Nanobody edits against an Erysipelotrichia nucleotide kinase

The site on this nucleotide kinase from Erysipelotrichia poses a problem of mixed chemistry. A helix bearing methionine, isoleucine and leucine lies beside strands and loops rich in polar and charged groups. A binder must cover nonpolar surface while supplying partners for the polar groups it shields from water. All structures here, and every rise or fall in binding, come from computation and have not been checked by experiment.

Target sequence: MVKIITGKVNAGKTTTLLKTYRLDRKGDGFAAIKKMNGNEVYGYNMFHLSNDNIIPWMVHQKYFLRDFTKTGKFGPFYLNLDLLAMLESIIDELIAQRISPIYLDEVGVLEINGGGYHNILKKLLSSGLDLVITVRDDLVKPVASHFDIKDYELVQVQGEE

Starting nanobody: QVQLVETGGGLVQAGGSLRLSCVASGGTISTYNMGWFRQAPGKERDFVAGIFSVKGYTYYQDSVKGRFTISRDNAKNTVYLQMNSLKPEDTAVYYCKAVRLSRASGGEKYEVWGRGTLVTVSS

Predicted structure:
């Protein structure tokens, strides 16, 4: 089963994903938490749901001080490629242990272009595990088409909170 | 029933070092993801460093990277936090945490916290 939590930017998709995880009390996953510098986006941290670890994921090029050993780029952000390698290993172990559901936050353009969670999501879709992902409302059809997701439950989140 | 006990806290001058130990009993921690967290007065508990059972990956909050090192000694059932170049901002109660997901319960989280050890860094 694939569940897609969708809504506009800042609509509460990540909050809804976290509430779903806490109520189910099963599975594992990763949430993307925005880090601000005043009114500007500094970057994003990856929050590992089962262990509360917070790991730098993206840093805006304005603030980047070569923080990552292996570095990618997406728009104005530098990406922590060592984190992606670690996430792939963790997902392989979760699949081997049949840990379900798996939660992935902020699936979108990066993944459609072969970066970010792209490889992880392909593994999970072939694993038979349940998935809960968040996708911006205008990206649901592109993401489902790219990953050949034919059957999914859609959960719409309202944008006022 | 894993239990965690932190030791090694104390008072230290800015620029100094401390080594925290987290000794586990009642079970082995080799398959657990381990972490250090801290709570400064009036603040929420915050992530400091983690070490995963998978390949021993280590992770650090930005403010401690390069100064703190997490390590694991599975033979001693112990996790360490080496803290160098300490700053007054590092003053907090430091907690050790162990996490494992249970295959038998369909992936439910098993989580254990230590009781904490106080670190005070004077200027």
């Amino acid at each position: 089963m694939v569940k897609i939590i969708t809504g506009k930017v800042n609509a509460g998709k990540t909050t809804t994903l976290l509430k779903t995880y806490r109520l189910d009390r099963k599975g594992d996953g990763f949430a993307a938490i925005k880090k601000m510098n005043g009114n500007e986006v500094y970057g994003y941290n990856m929050f590992h749901l089962s262990n509360d670890n917070i790991i730098p994921w993206m840093v805006h090029q304005k603030y980047f001080l070569r923080d990552f050993t292996k570095t990618g780029k997406f728009g104005p952000f530098y990406l922590n490629l060592d984190l992606l390698a670690m996430l792939e290993s963790i997902i392989d172990e979760l699949i081997a242990q049949r840990i379900s559901p798996i939660y992935l936050d902020e699936v979108g353009v990066l993944e459609i272009n072969g970066g970010g969670y792209h490889n992880i999501l392909k593994k999970l879709l072939s694993s038979g595990l349940d998935l809960v992902i968040t996708v911006r409302d205008d990206l649901v059809k592109p993401v489902a088409s790219h990953f050949d997701i034919k059957d999914y439950e859609l959960v719409q989140v309202q944008g006022e909170e | 029933q894993v239990q965690l006990v932190e030791t090694g806290g104390g008072l230290v001058q800015a620029g100094g070092s401390l080594r925290l130990s987290c000794v586990a009993s009642g079970g082995t921690i080799s398959t657990y993801n381990m972490g250090w967290f801290r709570q400064a007065p009036g603040k929420e508990r915050d992530f400091v460093a983690g070490i995963f059972s998978v390949k021993g990956y280590t992770y650090y909050q930005d403010s401690v990277k390069g100064r703190f090192t997490i390590s694991r000694d599975n033979a001693k059932n112990t996790v360490y936090l080496q803290m160098n170049s300490l700053k007054p901002e590092d003053t907090a109660v430091y907690y050790c945490k162990a996490v494992r997901l249970s295959r038998a319960s369909g992936g439910e989280k098993y989580e254990v916290w230590g009781r904490g050890t106080l670190v005070t860094v004077s200027s």

Residues are numbered sequentially along each chain, not by an antibody scheme. The starting nanobody, the first working design, meets the helix and strands with CDR2 and the loops with CDR3. Framework residues also touch the strands. All edits are to the binder.

1. Y59F + L101N ranks lower than the start. In CDR2, Phe59 rests against target Ile55 and Met86 as the tyrosine does, but lacks its hydroxyl. In CDR3, Leu101 lies against target Asp28, Ser50 and Ile99, whereas Asn101 hydrogen-bonds to Asp28 and keeps only the packing on Ile99. The new bond may not repay the lost nonpolar contact, though either edit could be responsible.

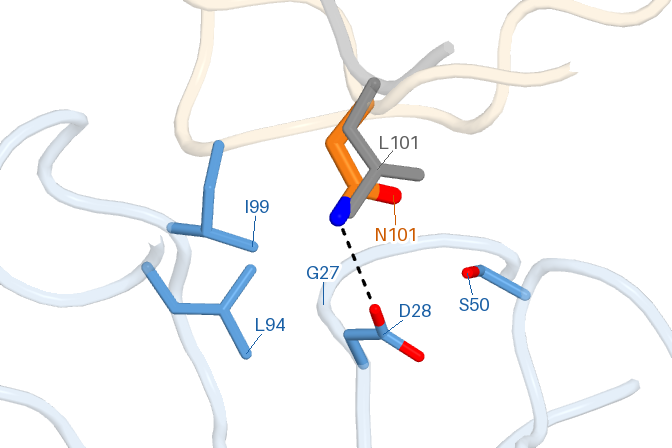
L101N near target Asp28, Ser50 and Ile99, with the old side chain in gray, the new one in orange and target residues in blue. In every panel, a dashed line is a polar contact in that particular model; the text follows the consensus of the predictions, so the two can differ.

2. N33Y + Y59D sends computed binding sharply down, and the mutant cannot be placed reliably on the target. Asn33 in CDR1 only grazes target Asn51, so there may be little need or room for a ring. Asp59 would put a charge where tyrosine covers target Ile55 and Met86, plausibly a costly exchange.

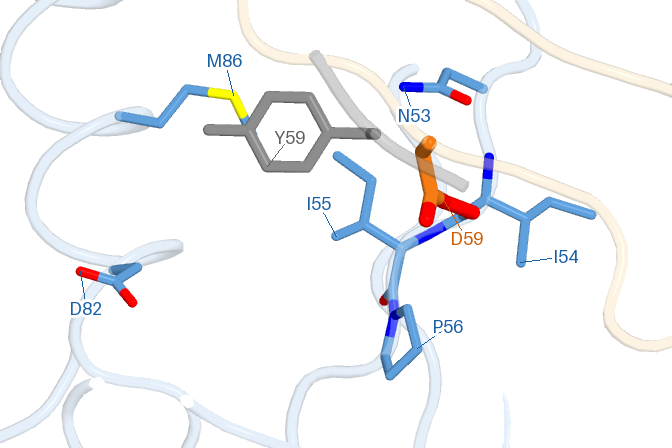
Y59D with target Asn53, Ile55 and Met86.

3. G50T + Y59R + L101I also ranks far lower, with no dependable binding geometry. Threonine adds a branched side chain at CDR2 Gly50, close to target Asn53, while arginine brings charge to the nonpolar neighbours of position 59. Ile101 is the mildest change chemically, but the effects cannot be separated.

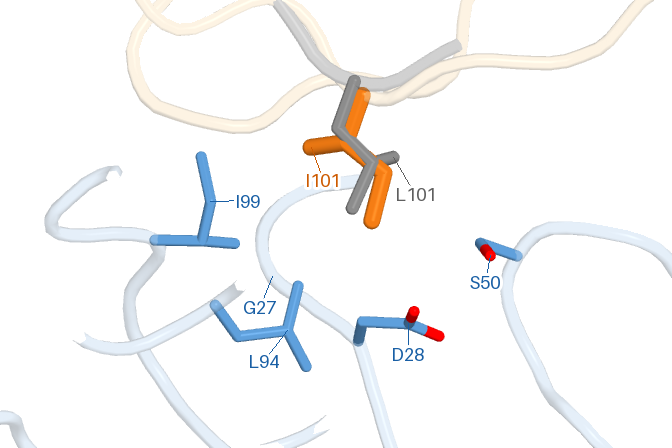
L101I beside target Asp28, Ser50 and Ile99.

4. L101I + E108K ranks higher and becomes the working design. Ile101 retains the leucine's contacts with target Asp28, Ser50 and Ile99, which suggests that it was not the main problem in mutant 3. In CDR3, Glu108 barely reaches target Arg25 and Lys26, whereas Lys108 lies against Lys26, presumably through its hydrocarbon stem. Binder Arg103 meanwhile loses its packing on target Gln97. The contacts do not clearly explain the gain.

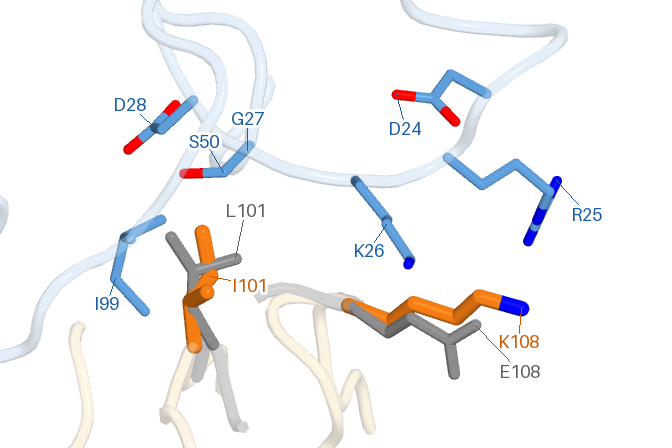
L101I + E108K with target Arg25, Lys26, Asp28, Ser50 and Ile99.

5. With K97N + S102Y + R103L, all in CDR3, computed binding drops steeply and the complex becomes uncertain. Lys97 forms a salt bridge with target Asp52 and a hydrogen bond to the backbone of Asn51. A short, neutral asparagine cannot supply that bridge. This is the likeliest cause, since Ser102 and Arg103 only skim the target around Gln97 and Ile99.

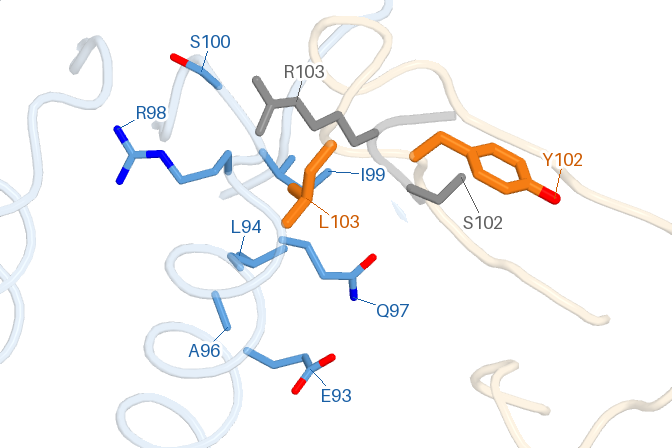
S102Y + R103L laid onto the earlier design's pose, near target Gln97, Arg98 and Ile99.

6. F52V + K108D ranks much lower and yields no credible complex. Phe52 in CDR2 spans target His48, Met86 and Ile90, a surface valine is probably too small to cover. Asp108 also removes the long side chain resting on target Lys26.

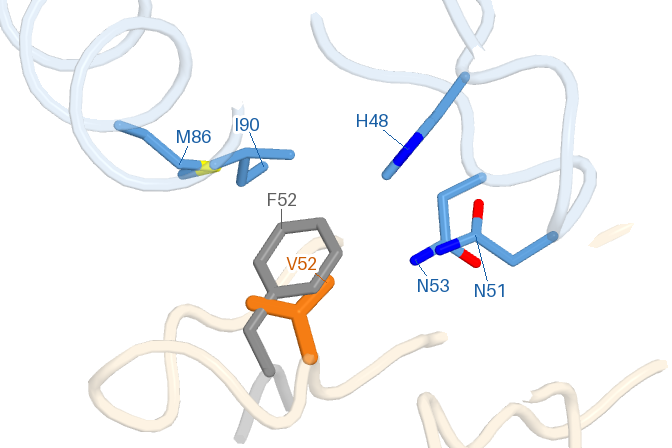
F52V with target His48, Met86 and Ile90.

7. For Y57Q + K109R, computed binding goes far down, leaving the binder's position unresolved. Tyr57 in CDR2 lies on target Met86 and Ser89 and hydrogen-bonds to the serine, and glutamine lacks its flat ring. Lys109 in CDR3 packs against target Ser50 and bonds to its backbone. Arginine preserves the charge there, making the lost ring the more obvious suspect.

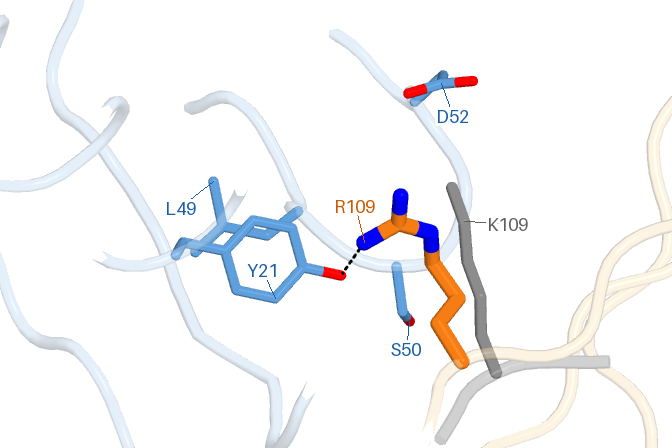
K109R near target Leu49, Ser50 and Asp52.

8. F52W + Y57Q ranks below the working design. Trp52 keeps target Ile90 but exchanges His48 and Met86 for Asn53. Gln57 still touches target Met86 but no longer holds Ser89. Binder Val54 also leaves Ser89 and Tyr59 loses a hydrogen bond to target Asn53, although framework Phe47 gains target Ile54. A looser hold on the helix may explain the decline.

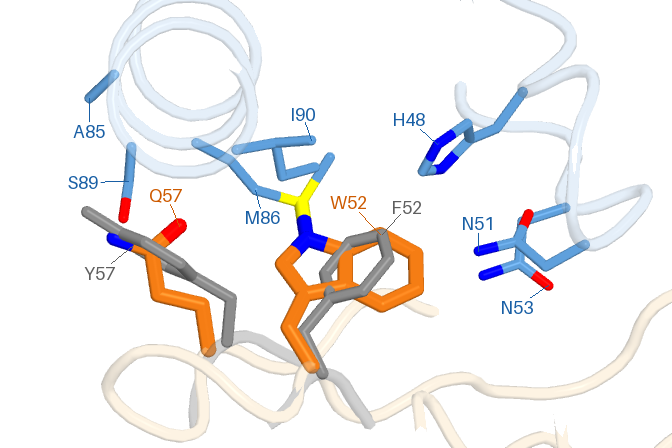
F52W + Y57Q with target His48, Asn53, Met86, Ser89 and Ile90.

9. Y57R + G106T lowers computed binding greatly, and no trustworthy arrangement emerges. Arginine replaces the ring on target Met86 and Ser89 with a flexible, charged chain. Gly106 in CDR3 hardly touches target Lys26, but threonine could restrict the loop's shape.

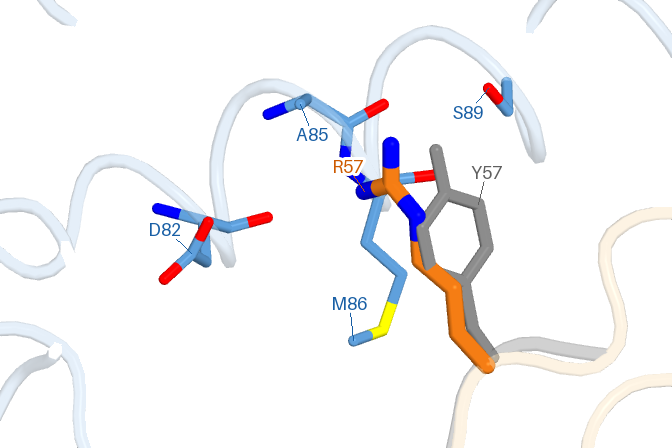
Y57R laid onto the earlier design's pose, beside target Met86 and Ser89.

10. F52W + T58L raises computed binding, and both edits are carried forward. Trp52 keeps target His48 and Ile90 and reaches Leu94 in place of Met86. The hydrogen bond from binder Tyr59 moves from target Asn53 to His48, Phe47 gains target Ile54, and Val54 leaves target Ser89. CDR2 position 58 stays peripheral, brushing target Ile55 instead of Met86. The larger ring plausibly fills the space between strand and helix better, and the contrast with mutant 8 suggests that it needs Tyr57, Leu58 or both alongside it.

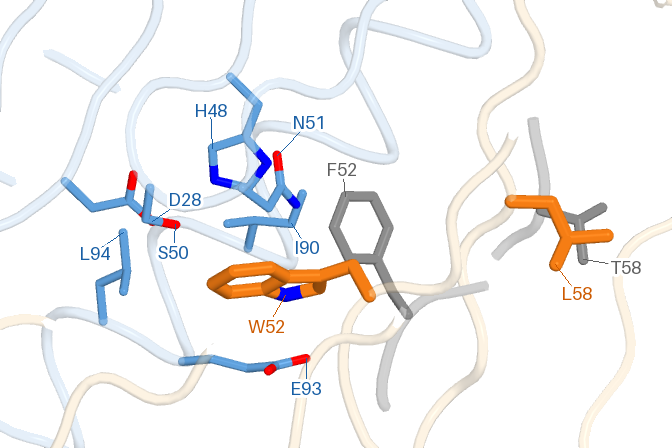
F52W + T58L with target His48, Ile90, Glu93 and Leu94.

11. S53R + V99T + K109R ranks higher still and becomes the working design. Like the lysine, Arg109 holds target Ser50 and pairs its backbone with that of Arg25. It adds a salt bridge to Asp52, a hydrogen bond to the Leu49 backbone and packing on Arg25, despite their like charges. In CDR3, Thr99 settles against target Asn51, whereas valine only grazes Ser50. In CDR2, Arg53 gives up the serine's hydrogen bond to target Glu93 and scarcely reaches Gln97. The branching hydrogen bonds of Arg109 offer the most persuasive explanation, though no edit is tested alone.

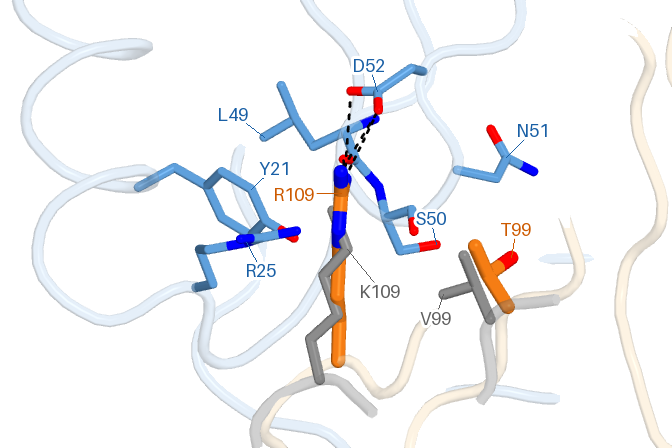
K109R + V99T with target Arg25, Leu49, Ser50, Asn51 and Asp52.

12. Under Y59V + R109K, computed binding goes down. Val59 touches target Asn53, Ile55 and Met86 but loses the tyrosine's packing and hydrogen bond at His48. Lys109 keeps target Ser50 and the Asp52 salt bridge, yet drops the backbone hydrogen bonds and the contact with Arg25. At target Glu93, a salt bridge from Arg53 replaces the packing and hydrogen bond of Trp52. Retaining charge and nonpolar contact appears insufficient without these hydrogen bonds.

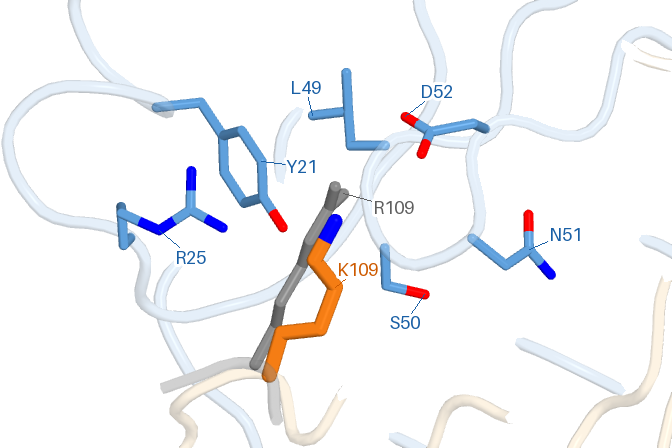
R109K with target Arg25, Leu49, Ser50 and Asp52.

13. L58F + Y59N + G106Y ranks far below the working design. Asn59 bonds to the backbone of target Ile54 and touches Ile55, but abandons His48, Asn53 and Met86. Phe58 finds no stable partner and Tyr106 remains marginal to target Lys26, so the added rings seem to offer little compensation. Binder Trp52 and Val54 both leave target Glu93, which pairs with Arg53 instead.

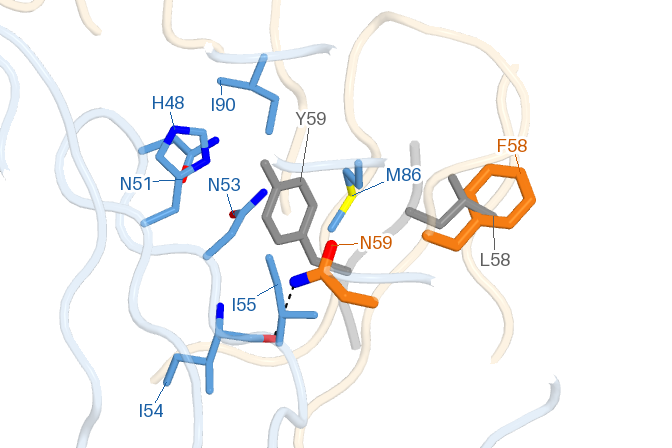
L58F + Y59N near target His48, Asn53, Ile54, Ile55 and Met86.

14. Y59H + I101V + R103L brings a large fall in computed binding, with no reliable placement. Histidine is aromatic but shorter than tyrosine, and may fail to span target His48 and Met86. Val101 offers less surface to target Asp28, Ser50 and Ile99, and Leu103 replaces an arginine now lying against target Arg98.

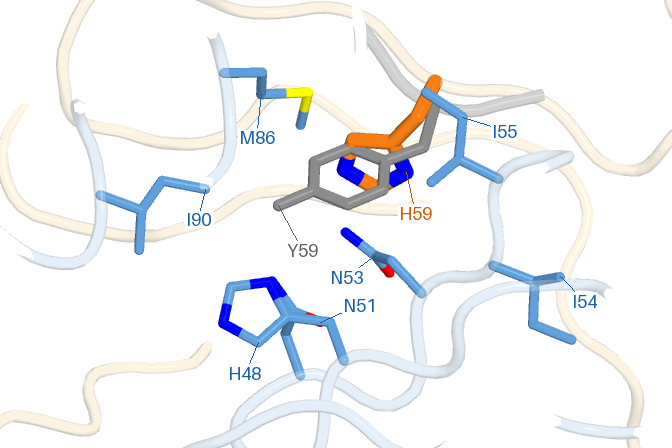
Y59H laid onto the earlier design's pose, with target His48, Asn53 and Met86.

15. G50D + T99I ranks much lower. Asp50 hydrogen-bonds to target Asn51 and Asn53, and Ile99 extends the threonine's packing on Asn51 to Ser50. Binder Trp52 gains target Asn51 and Arg53 pairs with Glu93. However, framework Phe37 and Phe47 come away from target Asp52 and Ile54, and Trp52 loses its hydrogen bond to Glu93. Added bulk may displace the binder, and a partly buried carboxylate could add to the cost.

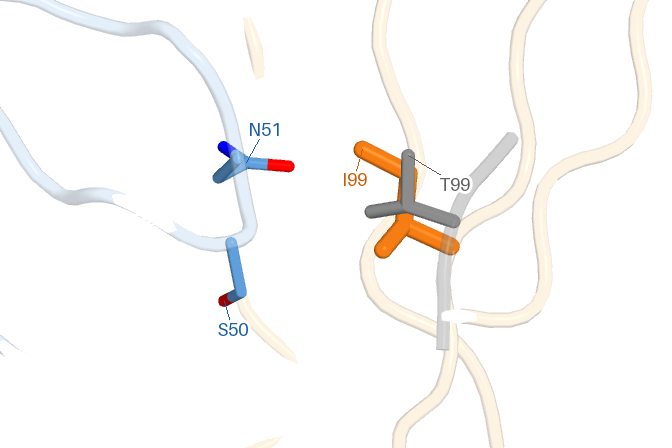
T99I beside target Ser50 and Asn51.

Mutant 11 is the best design overall, combining F52W + S53R + T58L + V99T + L101I + E108K + K109R. It ranks far higher than the start, and its interface is predicted with confidence.

Final nanobody: QVQLVETGGGLVQAGGSLRLSCVASGGTISTYNMGWFRQAPGKERDFVAGIWRVKGYLYYQDSVKGRFTISRDNAKNTVYLQMNSLKPEDTAVYYCKATRISRASGGKRYEVWGRGTLVTVSS

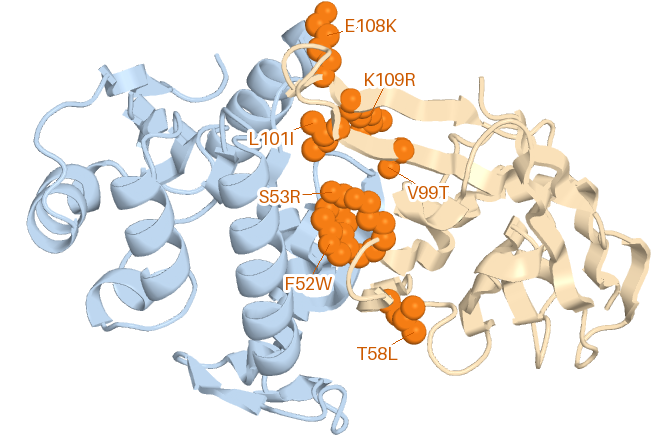
The final complex, with the target in pale blue, the binder in pale orange and side chains that differ from the start as orange spheres.

The predictions favor a binder with an aromatic CDR2: tryptophan at 52 against target His48, Ile90 and Glu93, tyrosine at 57 on Met86 and Ser89, and tyrosine at 59 bridging His48, Asn53 and Met86. In CDR3 they favor Lys97 and Arg109, which pair with target Asp52 and bond to the neighbouring backbone. Isoleucine at 101 covers target Ile99, with Thr99 on target Asn51 and Lys108 on target Lys26. In the framework, Phe37 and Phe47 rest on the strand from target Asp52 to Ile54, and Asp62 pairs with target Lys35.

Because the edits come in groups, these preferences are inferences. The predictions argue against shrinking or charging the CDR2 aromatics, removing the positive charge at binder position 97, or adding a side chain at Gly50. They also disfavor gaining new hydrogen bonds at the expense of established packing.